# Pairing strands with a curlin-associated protein

A lone tyrosine sits among the charged and hydrophobic side chains of a mostly β-strand site on a curlin-associated protein from Hymenobacter. Here a 63-residue minibinder is mutated at that site, each round starting from the incumbent, the best design so far. All structures and outcomes come from computation, and none has been measured at the bench.

Target: MKKLLNSAALLVALLLLLQPARAQQASDDDELGGASALVRRVGSLDEVRQLLATPGTRNQAMLVQQGNANRLTVDQQALTGSASNLVQLEQIGDYNLLNVQQQGSGLEQRVVQQGNGNEVASRMRGSEVESVISQSGNANRVQQDLNVNQRTYVIEQTGGRNELIQRENSQGTPVGYEVRMTGNMRVVIEHGP

Starting binder: MKLIKHRLEISVFDEDGKIVKEKVVIFYTPEDSGGYIPLVDIHYNEKTGKLIVDVELIKREKR

Co-folded model of the target and the binder:
Amino acid sequence: MKKLLNSAALLVALLLLLQPARAQQASDDDELGGASALVRRVGSLDEVRQLLATPGTRNQAMLVQQGNANRLTVDQQALTGSASNLVQLEQIGDYNLLNVQQQGSGLEQRVVQQGNGNEVASRMRGSEVESVISQSGNANRVQQDLNVNQRTYVIEQTGGRNELIQRENSQGTPVGYEVRMTGNMRVVIEHGP
Amino acid sequence: MKLIKHRLEISVFDEDGKIVKEKVVIFYTPEDSGGYIPLVDIHYNEKTGKLIVDVELIKREKR
């Protein structure tokens, strides 16, 4: 009798093998920024852990999907000779959508979607930016456009139908914030031009 | 010391997608906070109709 955890892990590994390699090759037109990490979308957790343990030179991604009809797209463009960009993305449940784009150096995006019909669309440009997004529930949505340096953002959505629209174009000294949303609401946060 | 102005536009919807409450929240934090960042906790209580926005400076910890 198979363990349920082993069956889930096998499905995630198979999905990574079938999808990420093709998506990575489609983004190879962006070779100016270190596409090699994206090409290494392999299905075993050991290989993903090894990619994440090679800091400081390349784009790195850890992608986990569990459940049905989840969709995930990653596009990472690193500046040559710069700190690596990192994504750590996890979708648990059904019909979750995740699109992450990074252009720069030292960019870190972590996303956990737990539940159904949650959406994240994130674009990061700049250097030394950390973004953490957690969605727990249903139909939560984040639209994130970051063009900043040396910033940290943490977003937590709990419940359903929470929408955050975040736009950051600030330059200067380090700053950041954490936002927690509980309820059926839309919040718009904007800084800079 | 310079201050960063934060402006949040909040719209709360009912089950039909109609806006039941709107609020603009403005607050300021220091540009250099020694590793502290604002935590903005936004909660809408459907039973009471209250929209609560709490702002607290917290120590940033790596996640």
């Amino acid at each position: 009798m198979k363990k349920l955890l082993n069956s889930a892990a096998l499905l995630v590994a198979l999905l990574l093998l079938l999808q990420p390699a093709r998506a990575q090759q489609a983004s190879d037109d962006d070779e100016l920024g270190g596409a090699s990490a994206l090409v290494r979308r392999v299905g075993s957790l050991d290989e993903v852990r090894q990619l994440l343990a090679t800091p400081g030179t390349r784009n790195q991604a850890m992608l986990v999907q569990q459940g049905n009809a989840n969709r995930l797209t990653v596009d990472q463009q690193a500046l040559t000779g710069s700190a690596s960009n990192l994504v750590q993305l996890e979708q648990i449940g059904d019909y979750n959508l995740l699109n992450v784009q990074q252009q720069g150096s030292g960019l870190e995006q972590r996303v956990v979607q737990q539940g159904n019909g949650n959406e994240v669309a994130s674009r990061m440009r700049g250097s030394e930016v950390e973004s953490v997004i957690s969605q727990s529930g249903n139909a939560n949505r984040v639209q994130q456009d970051l063009n900043v340096n040396q910033r940290t953002y943490v977003i937590e959505q709990t419940g359903g139908r929470n929408e955050l629209i975040q736009r950051e174009n600030s330059q200067g000294t380090p700053v950041g914030y954490e936002v927690r949303m509980t309820g059926n609401m839309r919040v718009v946060i904007e800084h800079g031009p | 010391m310079k201050l960063i102005k934060h402006r949040l536009e909040i719209s709360v919807f009912d089950e039909d997608g109609k806006i039941v409450k709107e609020k603009v929240v403005i607050f300021y934090t220091p540009e250099d906070s020694g590793g502290y960042i604002p935590l903005v906790d936004i909660h809408y209580n459907e039973k009471t109709g209250k929209l609560i926005v709490d702002v607290e400076l917290i120590k940033r910890e790596k996640r």

Residues numbered above 100 belong to the target, and the rest to the binder. Initially, binder strand 1 pairs with target Asn184, Arg186 and Val188. Strand 3 pairs with Glu178, Arg180 and Thr182, beside that tyrosine, Tyr177.

## The paired strands

What does S11E do, given that Ser11 meets Arg186 only through backbone hydrogen bonding? Predicted affinity rises, and the variant becomes the incumbent. Glu11 keeps the pairing and adds a salt bridge to Arg186, the likely source of the gain.

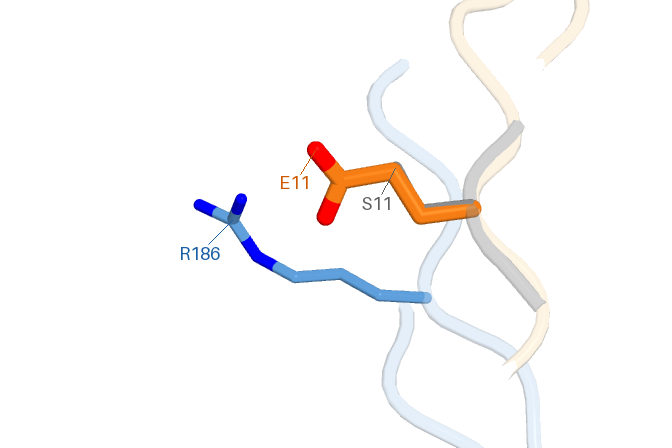
S11E beside Arg186, with the old binder laid onto the new pose, the old side chain gray, the new one orange and the target blue. Each close-up shows one of several predicted models, with close polar atoms joined by dashes; some don't hold up in repeat predictions, and the text doesn't count them.

How does P30N+I42A fare? Pro30 has no lasting target contact, while Ile42 pairs with Arg180 and Thr182 and rests against Met185 and Val187. The variant scores far below the incumbent, and no reliable complex emerges. Alanine probably leaves that hydrophobic patch uncovered, though losing the proline could also matter.

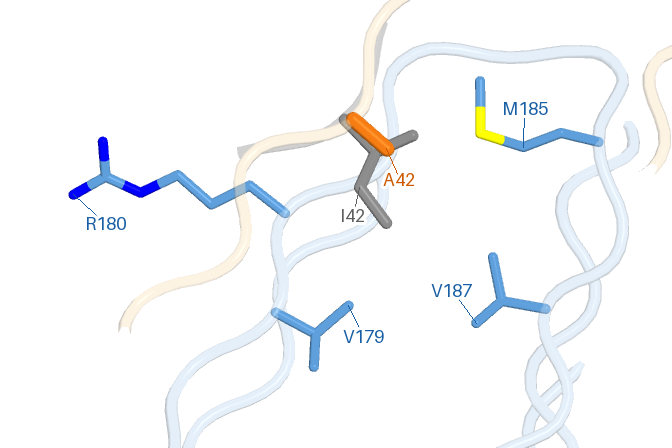
I42A with target Val179, Arg180, Met185 and Val187.

What follows from I4V, where Ile4 has no persistent contact? Predicted affinity is essentially unchanged, so the incumbent stays. Val4 touches Pro174, but exchanging these similar branched side chains appears to matter little.

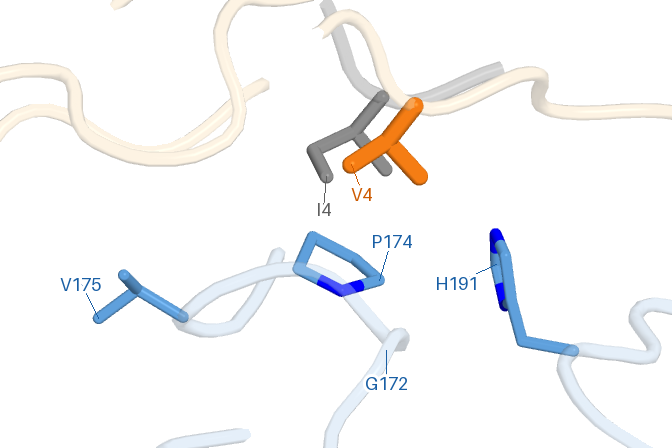
I4V with target Gly172, Pro174, Val175 and His191.

What about K5N+F13I+L57H+R63L? Lys5 grazes His191, Arg63 grazes Arg110, and Leu57 has no regular contact. Phe13 hydrogen-bonds to Asn184 through its backbone and lies against Asn184, Met185 and Arg186. Predicted affinity falls sharply, leaving no dependable pose. Losing the broad aromatic ring is a plausible cause, but these mutations cannot be judged separately.

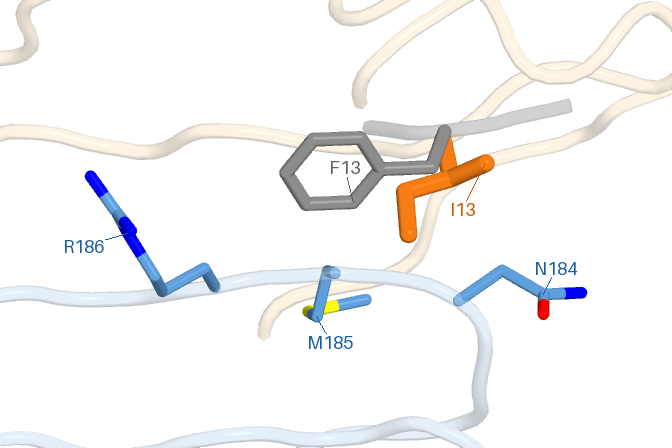
F13I with target Asn184, Met185 and Arg186.

Ile10 leans on Val187, so what does I10M bring? The variant ranks lower and is dropped. Met10 still reaches Val187, so the contacts alone do not explain the loss. Isoleucine's β-branched shape may support the strand better than flexible methionine.

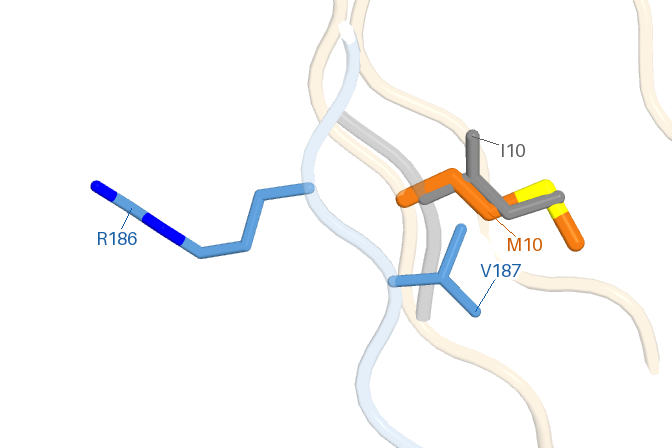
I10M with target Arg186 and Val187.

## Strand 3 and the loops

How does L39R+V40M+D41S+D54P compare? Leu39 lies against Glu178 and Arg180, Val40 pairs with both backbones, Asp41 touches Arg180, and Asp54 has no stable contact. This variant is predicted to bind more tightly, and all its mutations carry forward.

Arg39 forms a salt bridge with Glu178, despite the like charge of nearby Arg180. Met40 keeps the pairing and reaches Tyr177, Ser41 only brushes Arg180, and Pro54 stays out of contact. Elsewhere, Lys62 gains a salt bridge to Glu108, and backbone bonds shift at Phe13 and Ile42. The new charge pairs and aromatic packing may help, but no mutation is isolated.

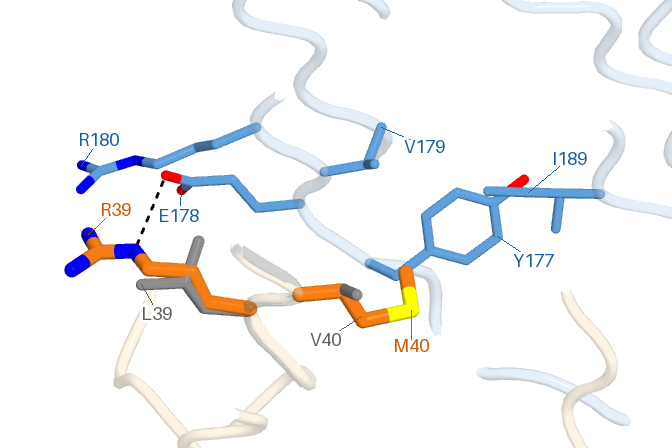
V40M and L39R with target Tyr177, Glu178, Val179, Arg180 and Ile189.

What happens with I52P, at a loop position with no steady target contact? Predicted affinity increases, making this the incumbent. Pro52 is no more involved with the target, but Ile42 regains backbone pairing with Thr182 and His43 hydrogen-bonds to that threonine, while Lys62 loses contact with Glu108 and Glu130. Proline may act indirectly by stiffening the loop.

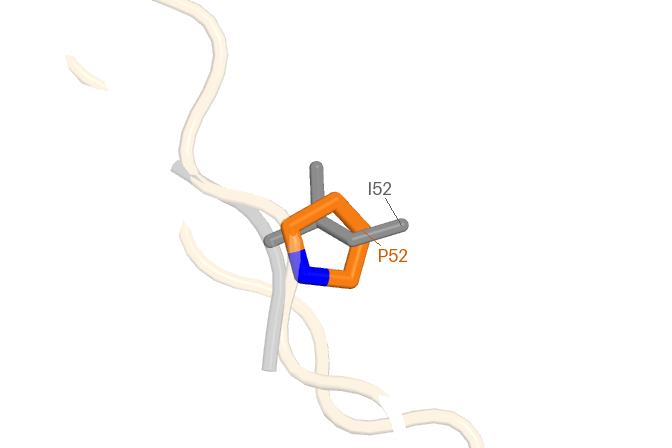
I52P, with no target residue close enough to draw.

## Along the hydrophobic patch and the arginines

What is the effect of F13D+I42T? Phe13 covers Met185 and Arg186, and Ile42 covers Met185 and Val187. The variant ranks much lower. Backbone pairing survives, and Thr42 even adds a hydrogen bond to the Arg180 backbone. However, Asp13 loses the ring's packing, and Thr42 keeps Met185 but misses Val187. Polar bonds apparently cannot replace this nonpolar cover, though each mutation's share is unknown.

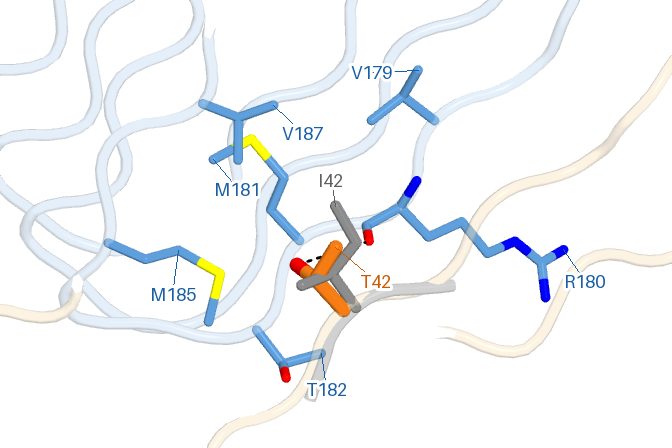
I42T with target Val179, Arg180, Met181, Thr182, Met185 and Val187.

Where does I4L+E11A+P38E+R60E land? Ile4 now touches Pro174, and Glu11 bridges to Arg186. Pro38 rests on Tyr177 and pairs with Glu178, while Arg60 forms a salt bridge with Glu130 and touches Thr152. It scores far below the incumbent, with no trustworthy pose. Removing salt bridges, placing an acid near Glu130 and disturbing the tyrosine contact could all contribute.

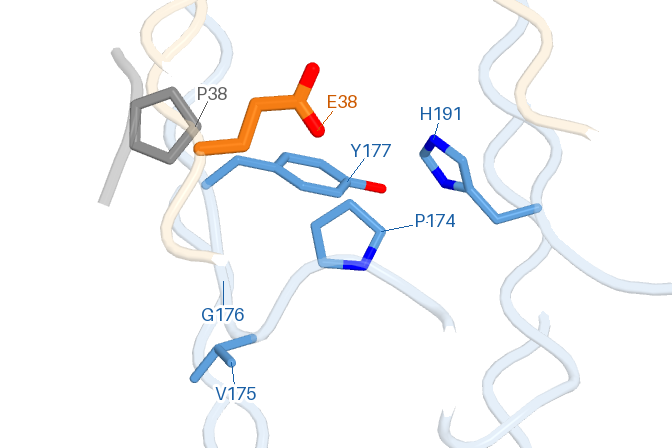
P38E with target Pro174, Val175, Gly176, Tyr177 and His191.

What does E11G do alone, where Glu11 meets Arg186 through both backbone and side chain? Predicted affinity decreases, and Glu11 stays. Gly11 preserves the pairing but loses the salt bridge. Together with the serine comparison, this suggests the charge pair matters, although glycine may also loosen the strand.

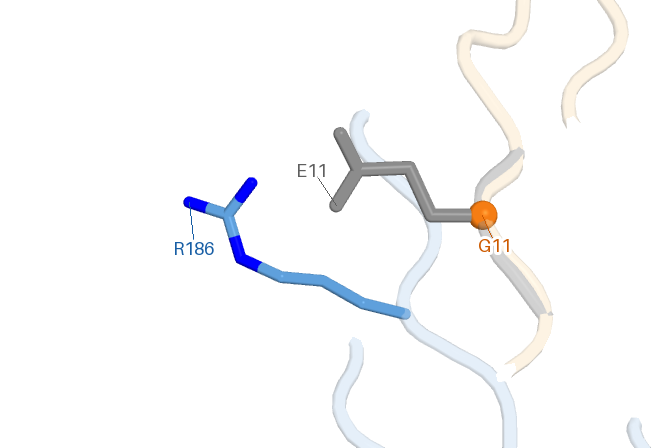
E11G with target Arg186.

And V12A+F13Q+E31Q+R39M? Val12 lightly touches Asn184 and Met185, and Glu31 brushes Val175. Phe13 lies over Met185 and Arg186, while Arg39 bridges to Glu178 and contacts Arg180. The variant is predicted to bind far more weakly, and its placement is uncertain. Losing the ring and the charge complementary to Glu178 are both reasonable suspects.

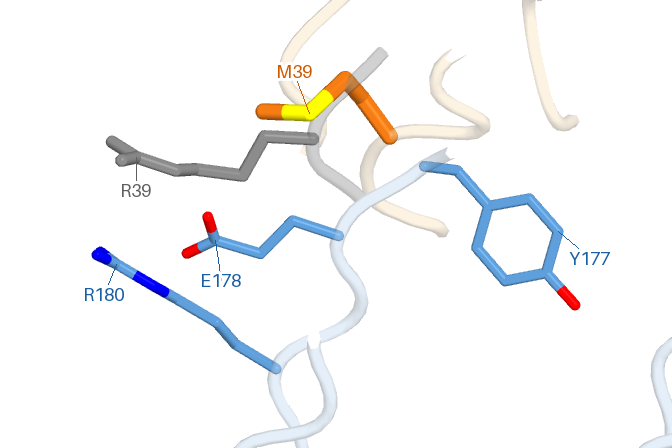
R39M with target Tyr177, Glu178 and Arg180, the variant laid onto the earlier design's pose.

## Surface charges and flanking contacts

How does E46K+G49K turn out, when neither loop residue keeps contact with the target? It scores above the incumbent and replaces it. Neither lysine makes a lasting contact, and the only addition is Ile4 against Thr173. The contacts offer little explanation, though overall charge or loop shape might be involved.

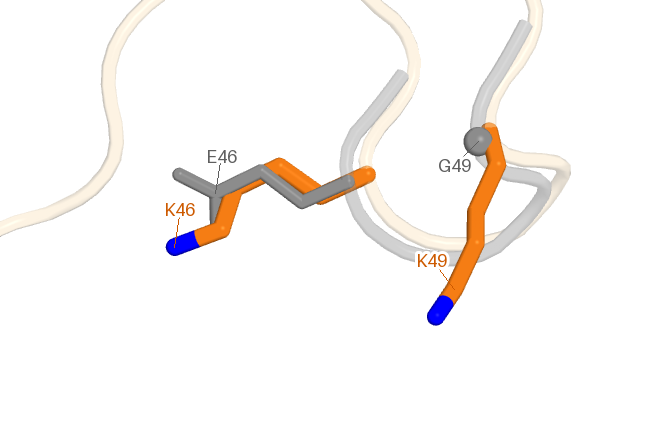
E46K and G49K, with no target residue close enough to draw.

Ser41 just skims Arg180, so what comes of S41E? Predicted affinity falls, and serine is retained. Glu41 does lie against Arg180 and forms a salt bridge with it, but Asp14 loses a backbone hydrogen bond to Arg161. The new pair may shift the binder unfavorably, so an added salt bridge need not be a net gain.

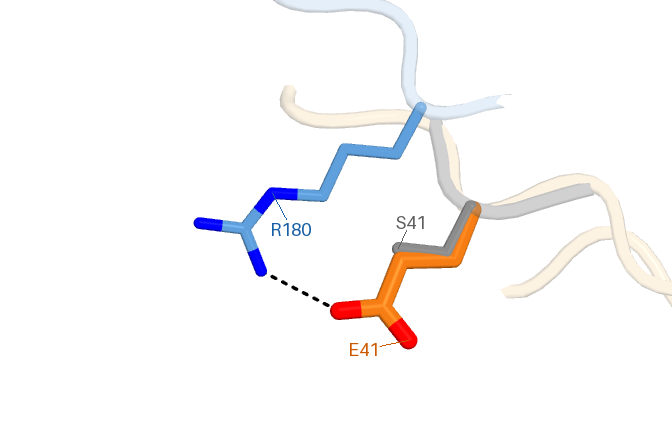
S41E with target Arg180.

What results from E11D+Y44F? Glu11 bridges to Arg186, and Tyr44 makes glancing contact with Thr182 and Met185. Predicted affinity decreases steeply, without a convincing pose. Aspartate keeps the charge but is shorter and less suited to strands. Tyrosine's hydroxyl might also support the binder's fold, so the cause stays open.

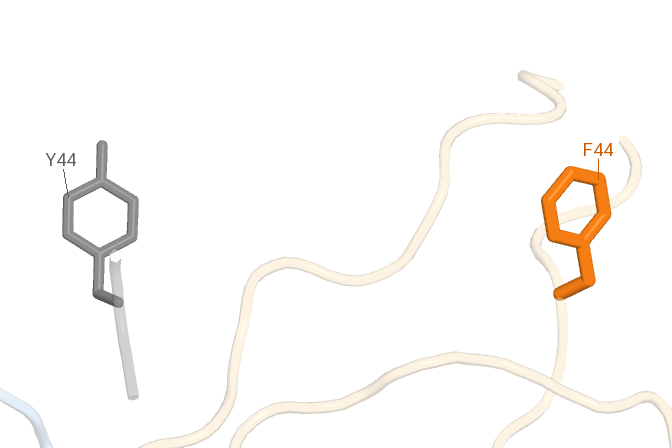
Y44F, the variant laid onto the earlier design's pose, with no target residue close enough to draw.

How does I4V+E11Q+D14L+R60Q perform? Ile4 lies along Gly172, Thr173 and Pro174, and Glu11 bridges to Arg186. Asp14 makes a backbone hydrogen bond to Arg161, while Arg60 bridges to Glu130 and rests on Thr152 and Val154. The variant ranks far lower and yields no reliable complex. I4V was neutral earlier, so suspicion falls on the neutralized salt bridges or D14L.

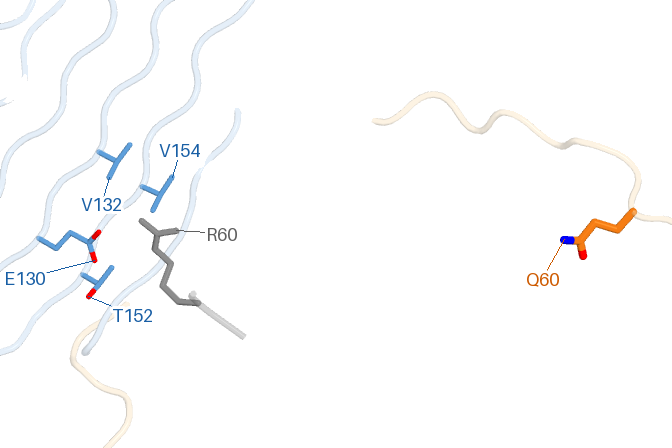
R60Q with target Glu130, Val132, Thr152 and Val154, the variant laid onto the earlier design's pose.

## What the target asks of a binder

The best design carries S11E+L39R+V40M+D41S+E46K+G49K+I52P+D54P. It ranks far above the start, with a confidently predicted interface.

Final binder: MKLIKHRLEIEVFDEDGKIVKEKVVIFYTPEDSGGYIPRMSIHYNKKTKKLPVPVELIKREKR

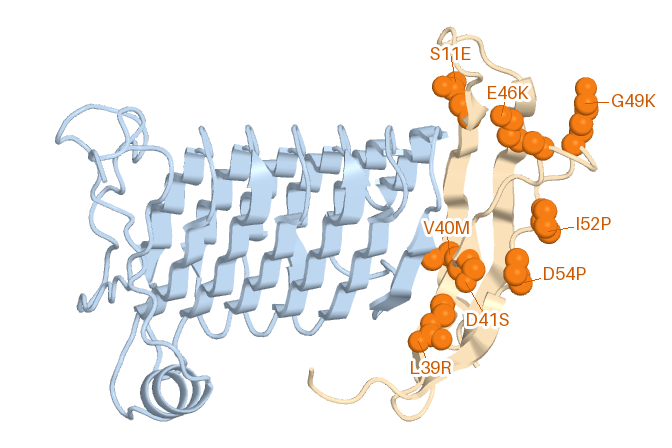
The final complex, with the target pale blue, the binder pale orange and side chains differing from the start as orange spheres.

The predictions favor backbone pairing along both target stretches, Glu178 to Thr182 and Asn184 to Val188, with hydrophobic cover from Leu8, Ile10, Phe13 and Ile42 over Met185, the Arg186 side chain, Val187 and Ile189. Single mutations support branched isoleucine at binder position 10, glutamate at 11 facing Arg186, serine over glutamate at 41, and proline at 52.

Combined mutations suggest, less firmly, an aromatic at 13, a sizable hydrophobe at 42, arginines at 39 and 60 opposite Glu178 and Glu130, Pro38 and Met40 against Tyr177, and lysines in the loop at 46 and 49. The predictions argue against shrinking the hydrophobic cover or making it polar, removing Glu11, or assuming that every target arginine benefits from an acidic partner.